# A helical minibinder for a PTS sugar transporter subunit IIA

The binder covers a patch on the PTS sugar transporter subunit IIA from Lacrimispora sp., formed by one face of a helix and the loops beside it. It has 68 residues and folds into two helices joined by a loop. None of this has been tested at the bench: the structures and all effects on binding are a model's predictions.

Target sequence: MLKEMLKNKITVMNQAGGWQEAIRIAAVPLLEEEFIQGEYVNAMINSVQENGPYIVILPQIAIPHARPENGVLKTGLSMLKLSDSVVFPGSIEVRLLIILAAKDSDRHMELISELAEVLMEDDIVNGILAAKVPEEIMELL

Starting binder: MMKELEEKFKKKIEELLQEYFKKLREIKENFGSPEARRAFRELLREYFKRLEEAMRKFREEKKKAEAQ

Predicted starting complex, target first:
Amino acid sequence: MLKEMLKNKITVMNQAGGWQEAIRIAAVPLLEEEFIQGEYVNAMINSVQENGPYIVILPQIAIPHARPENGVLKTGLSMLKLSDSVVFPGSIEVRLLIILAAKDSDRHMELISELAEVLMEDDIVNGILAAKVPEEIMELL
Amino acid sequence: MMKELEEKFKKKIEELLQEYFKKLREIKENFGSPEARRAFRELLREYFKRLEEAMRKFREEKKKAEAQ
């Protein structure tokens, strides 16, 4: 399920110009395929500014998300892996951003649980963080 | 009033995050058993449920304050 959802939605880069830009870059595949509208990207950024880094639920990993009524058109995921971390509010370093867009709360929790359980495996996370191209990440999922 | 609401809310979020990571660390020490995996899924559900409740309360309090 995660592998299919992330097909052609993984970006690998060296660095971003900050955590807000990292969210914008991570969201591009979902914007281009009309999974989300631009207001959802703004909602995710505003949520971190207003609520703090509550979306960093594993070391170096953020799962940005916002309310579905703020521009979610289809349920989807995208991923941005950075070689150099960005710093989120609260001085928290992040190298892996996974944008989560879900149409309803049950689907939202299902995706978060599945993502987080996979990302509890150190070998998988280490492989993702070492990847040089999206295909290497796809093979680990 | 609005600043006080925001500070109280951010403190609540910080407390929930700290509690979450404390429990996460305990689960990760033994991660691999079916029991640990179930505990992790339950921890995630509880964390996001409590987050949603706190955010909902803050939105309602903020809306009330702005209407006055």

Each round makes one or two substitutions in the binder and compares the result with the parent sequence, meaning the best design up to that point.

## Round 1: Y47D

The Y47D variant is predicted to be strongly destabilizing for binding. In the parent sequence, Tyr47 on the second helix hydrogen-bonds to the backbone of target Tyr54. With aspartate, the model finds no reliable placement for the binder. The short side chain probably cannot reach that backbone, and its charge would be costly to bury. Tyr47 stays.

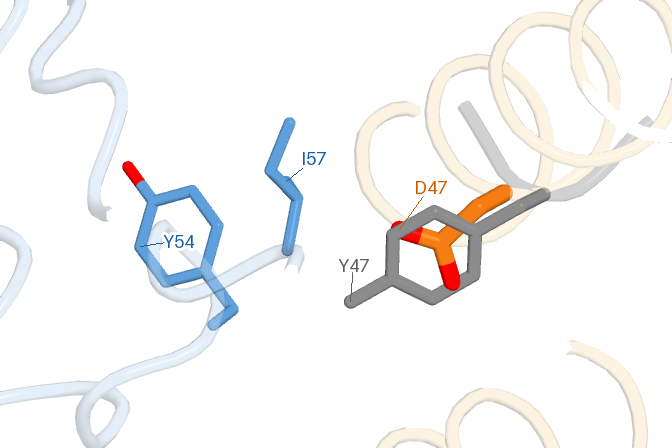
Y47D near target Tyr54 and Ile57, with the old side chain in gray, the new one in orange and target residues in blue. The close-ups each come from a single predicted structure, whose polar contacts are dashed; a bond that most other predictions lack is treated as absent in the text.

## Round 2: K10R and K28I

When K10R and K28I go into the binder, predicted affinity falls sharply. Both sit on the first helix. Lys10 only grazes target Gln49 and Glu50, whereas Lys28 lies against target Met120 and forms a salt bridge with Asp122. Arginine keeps its position's charge and isoleucine does not, making K28I the likelier cause, but the variant's placement is too uncertain to tell. Neither is kept.

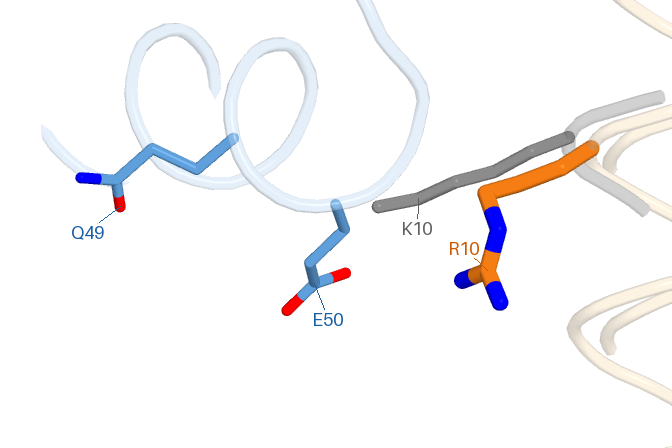
K10R beside target Gln49 and Glu50.

## Round 3: K62F

Applied to the parent sequence, K62F is predicted to be about neutral for binding. Neither side chain at this second-helix position makes lasting contact with the target. The binder does shift: its Leu17, Arg37 and Phe40 gain contacts with target Tyr54, Met120 and Leu58, respectively, while its Leu24 and Lys28 leave Met120 and the bridge to Asp122 opens. These changes may offset one another. Lys62 stays.

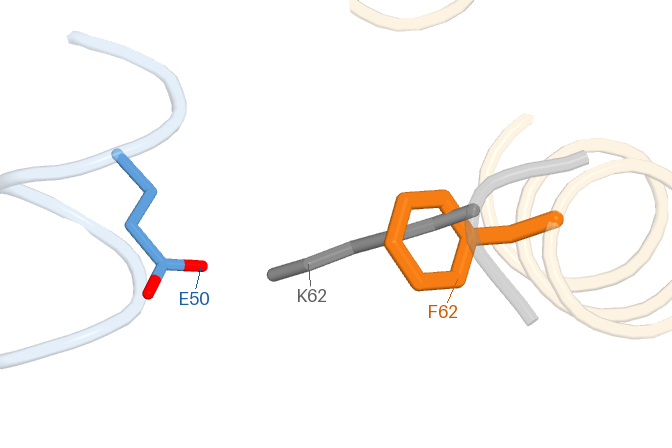
K62F, shown with target Glu50.

## Round 4: L44Y

L44Y leaves a much weaker predicted binder. Leu44, on the second helix, rests against Ser113 of the target helix. The tyrosine variant cannot be docked with confidence, plausibly because a large ring with a polar tip does not fit where the helices meet. Leucine is retained.

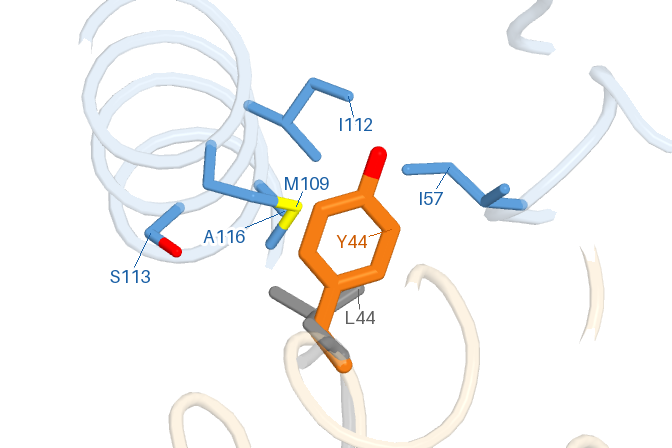
L44Y laid onto the parent's pose, among target Ile57, Met109, Ile112, Ser113 and Ala116.

## Round 5: R37N and R41S

For the variant carrying R37N and R41S, the computed verdict is a large loss of binding. Arg37 and Arg41, a turn apart on the second helix, form salt bridges with target Glu121 and Glu117, respectively. Short, neutral side chains can replace neither their reach nor their charge, and no dependable complex emerges. This acidic edge seems to need a positive partner, though the arginines' separate contributions are unknown. Both stay.

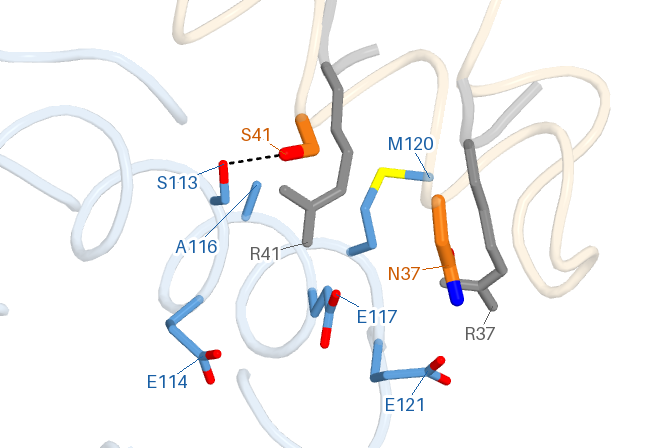
R37N and R41S opposite the target stretch that includes Glu117, Met120 and Glu121.

## Round 6: F40R and M55I

With F40R and M55I in the binder, modelled affinity drops steeply. On the second helix, Phe40 covers target Ala116, Glu117 and Met120, while Met55 meets target Asn51 and Tyr54. The variant has no convincing bound arrangement. Arginine may bring charge into a largely nonpolar contact, and branched isoleucine may lack methionine's reach. Either could be responsible, and both are dropped.

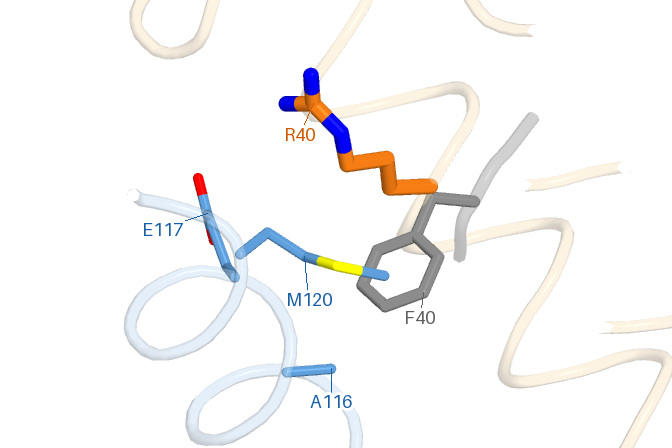
F40R facing target Ala116, Glu117 and Met120.

## Round 7: F21W and L44Q

Together, F21W and L44Q are predicted to disfavor binding. Phe21, on the first helix, nestles against target Val56, Ile57 and Leu58. Tryptophan keeps Val56, hydrogen-bonds to its backbone and reaches Ile92, but gives up Ile57 and Leu58. Gln44 only skims the surface around target Ser113, and binder Phe48 loses target His65. The new hydrogen bond apparently cannot make up for looser packing. The parent sequence stands.

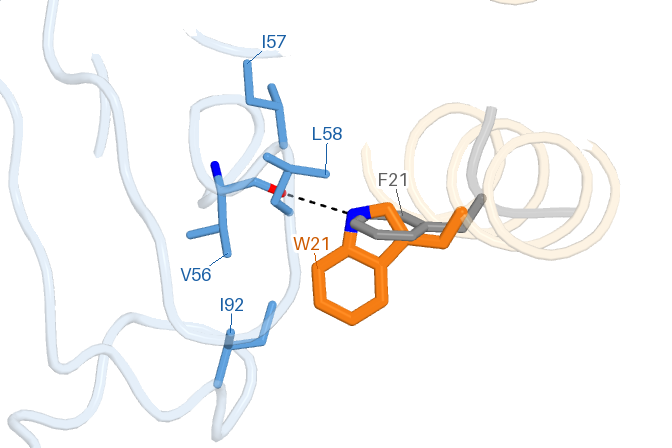
F21W with target Val56, Ile57, Leu58 and Ile92.

## Round 8: R37M and F48Q

R37M and F48Q make for a weaker predicted binder. Methionine cannot form Arg37's salt bridge with target Glu121. Glutamine replaces a second-helix ring that sits among target Ile57, His65, Met109 and Ile112, a mostly hydrophobic pocket that should suit an amide poorly. The model is unsure where this variant binds, and the two effects cannot be separated. Neither substitution is carried forward.

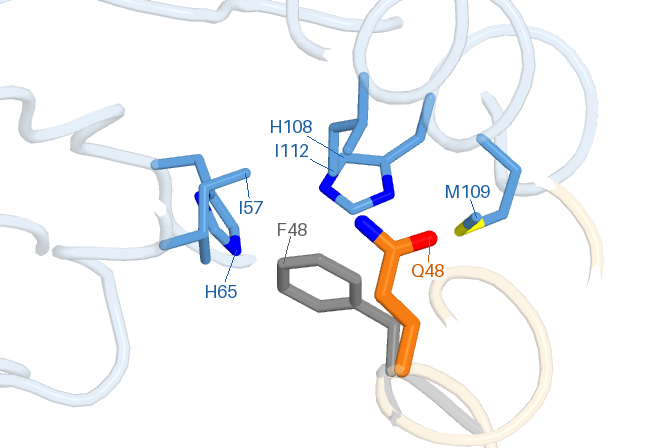
F48Q laid onto the parent's pose, near target Ile57, His65, Met109 and Ile112.

## Round 9: Y20N and F21A

The variant with Y20N and F21A is computed to be heavily destabilizing for binding. Tyr20 leans on target Ile57 and hydrogen-bonds to its backbone, while Phe21 covers the target loop from Val56 to Leu58. Shrinking both rings probably takes away much of the first helix's hold, and no trustworthy placement remains. Both aromatics stay.

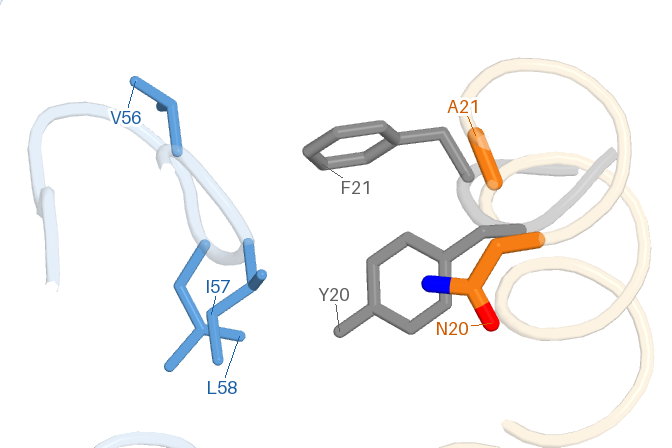
Y20N and F21A laid onto the parent's pose, beside target Val56, Ile57 and Leu58.

## Round 10: R59I

When R59I goes into the binder, predicted affinity rises. Arg59, late in the second helix, sits close to target Arg67, positive charge against positive charge. Isoleucine lies against that arginine instead, so relief of repulsion is a likely explanation. Elsewhere, binder Ile13 and Leu17 gain target Tyr54, and binder Arg37 meets target Met120 as Leu24 and Lys28 leave it. Lys28's bridge to target Asp122 also opens. This variant becomes the parent sequence.

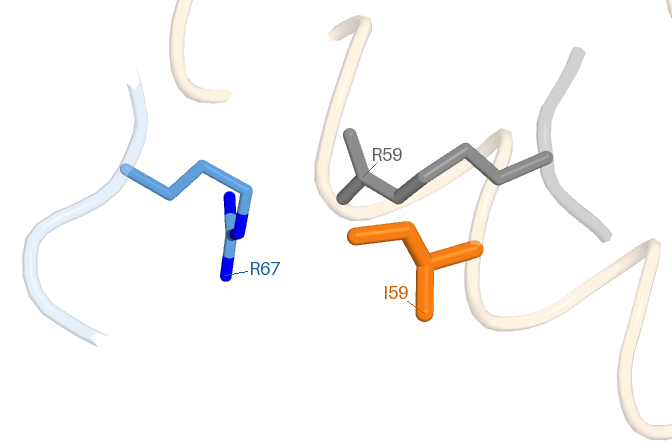
R59I next to target Arg67.

## Round 11: K10R and L17M

Applied to the parent sequence, K10R and L17M favor binding in the model. Leu17, on the first helix, touches target Tyr54, and the longer, flexible methionine reaches Pro53 as well. Arg10 brushes target Asn51 in addition to Glu50. The broader nonpolar contact is a plausible source of the gain, although neither substitution is tested alone. Both enter the parent sequence. That K10R is tolerated here adds to the suspicion of K28I in round 2.

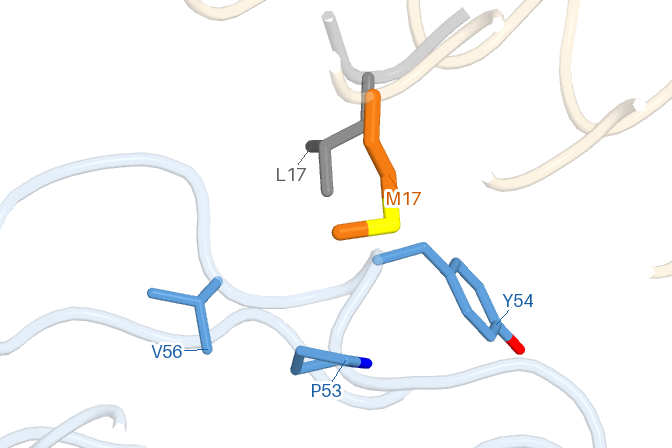
L17M with target Pro53, Tyr54 and Val56.

## Round 12: F31I

F31I leaves the binder about equally good by prediction. Phe31, in the connecting loop, touches target Met120 and Asp122, and isoleucine keeps only Met120. A ring appears unnecessary at this edge of the interface. With no clear gain, Phe31 stays.

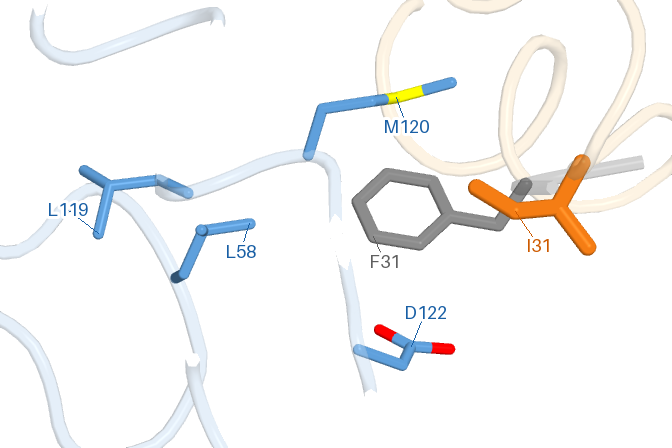
F31I near target Leu58, Leu119, Met120 and Asp122.

## Round 13: L51V and M55S

Combining L51V with M55S is predicted to destabilize binding severely. On the second helix, Val51 still touches target Tyr54, and Ser55 swaps methionine's packing against target Arg67 for a hydrogen bond. Elsewhere, binder Ile13, Phe40 and Leu44 lose target Tyr54, Leu58 and Ala116, respectively. Other contacts form, including the bridge from binder Lys28 to target Asp122, but they seem not to repay the lost hydrophobic bulk. The pair is discarded.

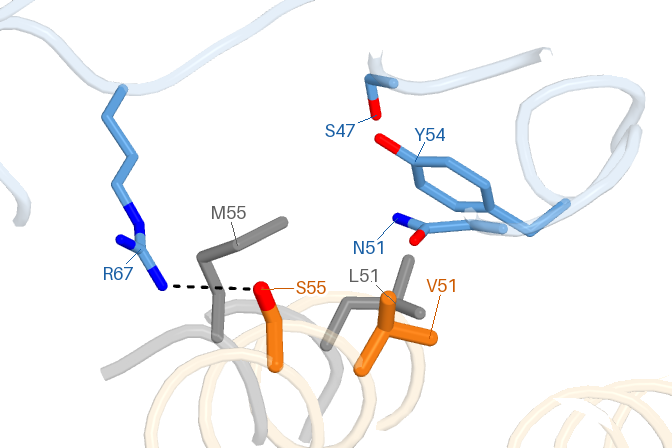
L51V and M55S with target Ser47, Asn51, Tyr54 and Arg67.

## Round 14: R37T and F48Y

Putting R37T and F48Y into the binder greatly lowers its expected affinity. Thr37 touches target Glu117 but loses arginine's contact with Met120 and salt bridge with Glu121. Phe48 sits among target Ile57, Ile63, His65 and Ile112, whereas tyrosine meets His65 and His108 and leaves the isoleucines. The hydroxyl may turn the ring out of its pocket, though the missing bridge could matter as much. Neither is kept.

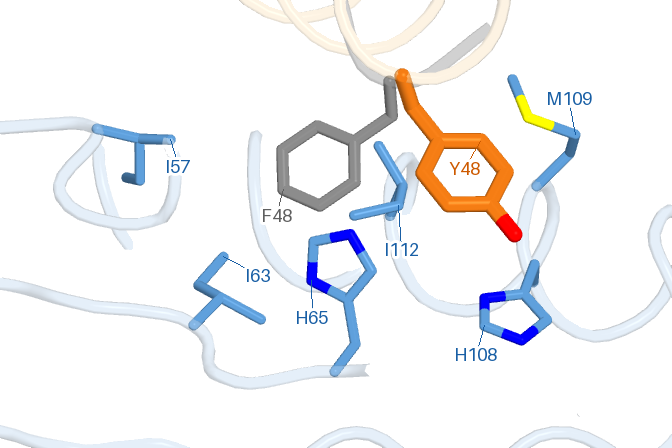
F48Y among target Ile57, Ile63, His65, His108, Met109 and Ile112.

## Round 15: Y20I and E52Q

On this parent sequence, Y20I with E52Q strongly disfavors predicted binding. Isoleucine cannot make Tyr20's side-chain hydrogen bond to the backbone of target Ile57. Glu52, on the second helix, has only glancing contact with target Arg67 and Ser105. Losing the tyrosine looks more serious, but neutralizing an acid near Arg67 may also hurt, and the variant's position is too uncertain to decide. Both are dropped.

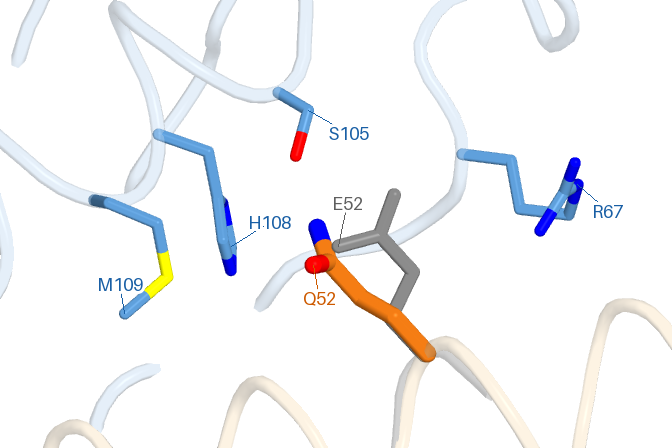
E52Q laid onto the parent's pose, near target Arg67, Ser105, His108 and Met109.

## Round 16: F9M and F31N

F9M and F31N leave predicted binding roughly as it was. Phe9, on the first helix, rests on target Asn51, and Phe31 on target Met120 and Asp122. Both replacements keep only faint contact. Meanwhile, binder Lys28 regains its bridge to target Asp122 and binder Met55 meets target Tyr54. Either these gains compensate or the peripheral rings contribute little. The parent sequence is unchanged.

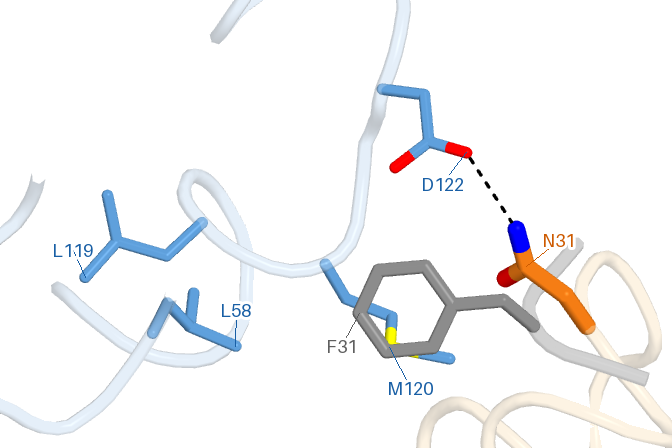
F31N beside target Leu58, Leu119, Met120 and Asp122.

## Round 17: F40L and L51I

The variant with F40L and L51I is predicted to be stabilizing for binding. Phe40 spans target Leu58, Ala116, Leu119 and Met120, while the smaller leucine touches Ala116 and Glu117. Ile51 preserves the contact with target Tyr54. The binder shifts, bringing its Phe21 onto target Val56 and Leu58 and its Leu24 onto Met120, while its Ile13, Arg37 and Arg41 lose some packing. Less bulk at position 40 may let the first helix settle closer, but the credit belongs to the pair. Both join the parent sequence.

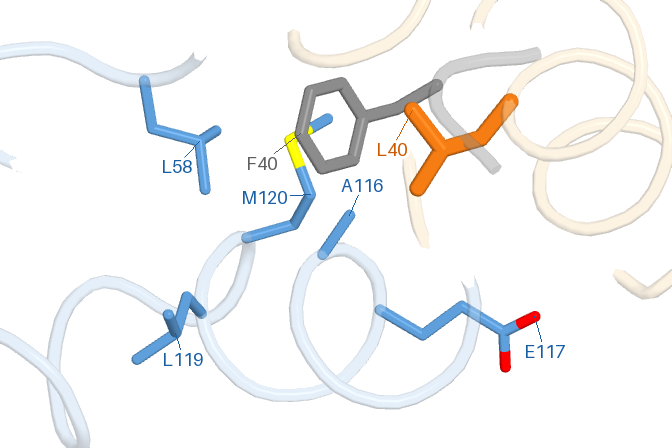
F40L with target Leu58, Ala116, Glu117, Leu119 and Met120.

## Round 18: E42Q

When E42Q goes into the binder, modelled affinity holds about level. Neither glutamate nor glutamine at this second-helix position has a steady target partner. Binder Phe21 loses target Val56, with no evident cost or local explanation. Glu42 stays.

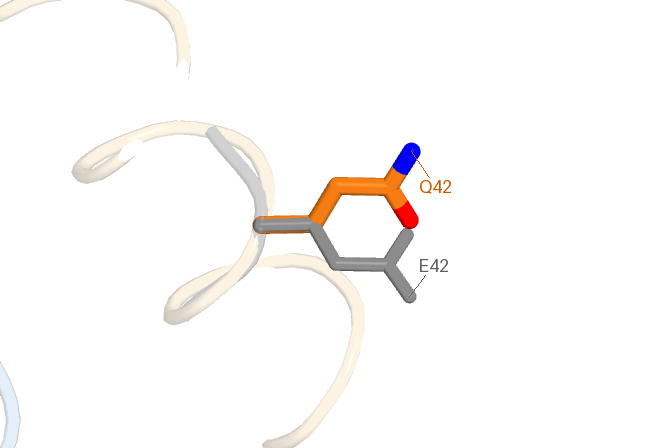
E42Q, with no target residue close enough to be drawn.

## What this target wants from a binder

The best design comes from round 17 and carries K10R, L17M, F40L, L51I and R59I. Its interface is modelled with confidence, and its predicted binding is far better than the starting design's.

Final binder: MMKELEEKFRKKIEELMQEYFKKLREIKENFGSPEARRALRELLREYFKRIEEAMRKFIEEKKKAEAQ

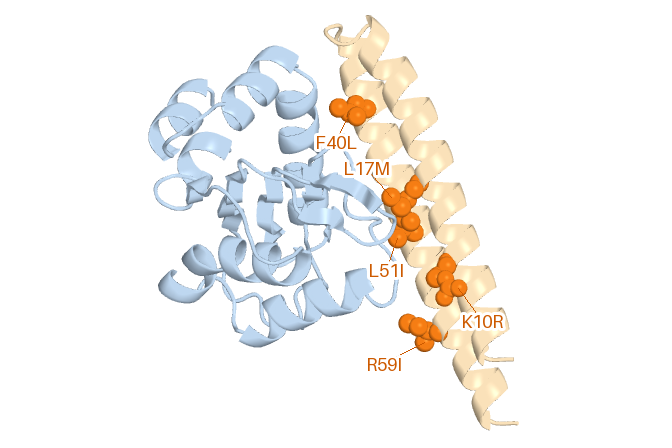
The final complex, with the target in pale blue, the binder in pale orange and side chains that differ from the start as orange spheres.

The predictions favor aromatic side chains along the target loop from Tyr54 to Leu58. Binder Tyr47 and Tyr20 hydrogen-bond to its backbone, Phe21 covers its nonpolar side chains, and Phe48 sits between it and the target helix. Of these, only Tyr47 is tested alone, so the case for the others rests on paired substitutions.

Around the rings, the model prefers medium-sized hydrophobic residues: binder Met17, Ile51 and Met55 around target Tyr54, and binder Leu40 and Leu44 against the target helix. Charge should complement the rim, with binder Arg37 and Arg41 facing target Glu117 and Glu121, and a nonpolar residue at position 59 near target Arg67. Lys28 is worth keeping, although its salt bridge comes and goes without tracking the outcome. Binder positions 9, 31, 42 and 62 tolerate the substitutions tried.

The predictions argue against aspartate at binder position 47, tyrosine at 44 and positive charge at 59. They also caution against removing the arginines opposite the acidic edge, shrinking positions 51 and 55 together, or trading hydrophobic packing in the core for polar groups, even where a new hydrogen bond forms.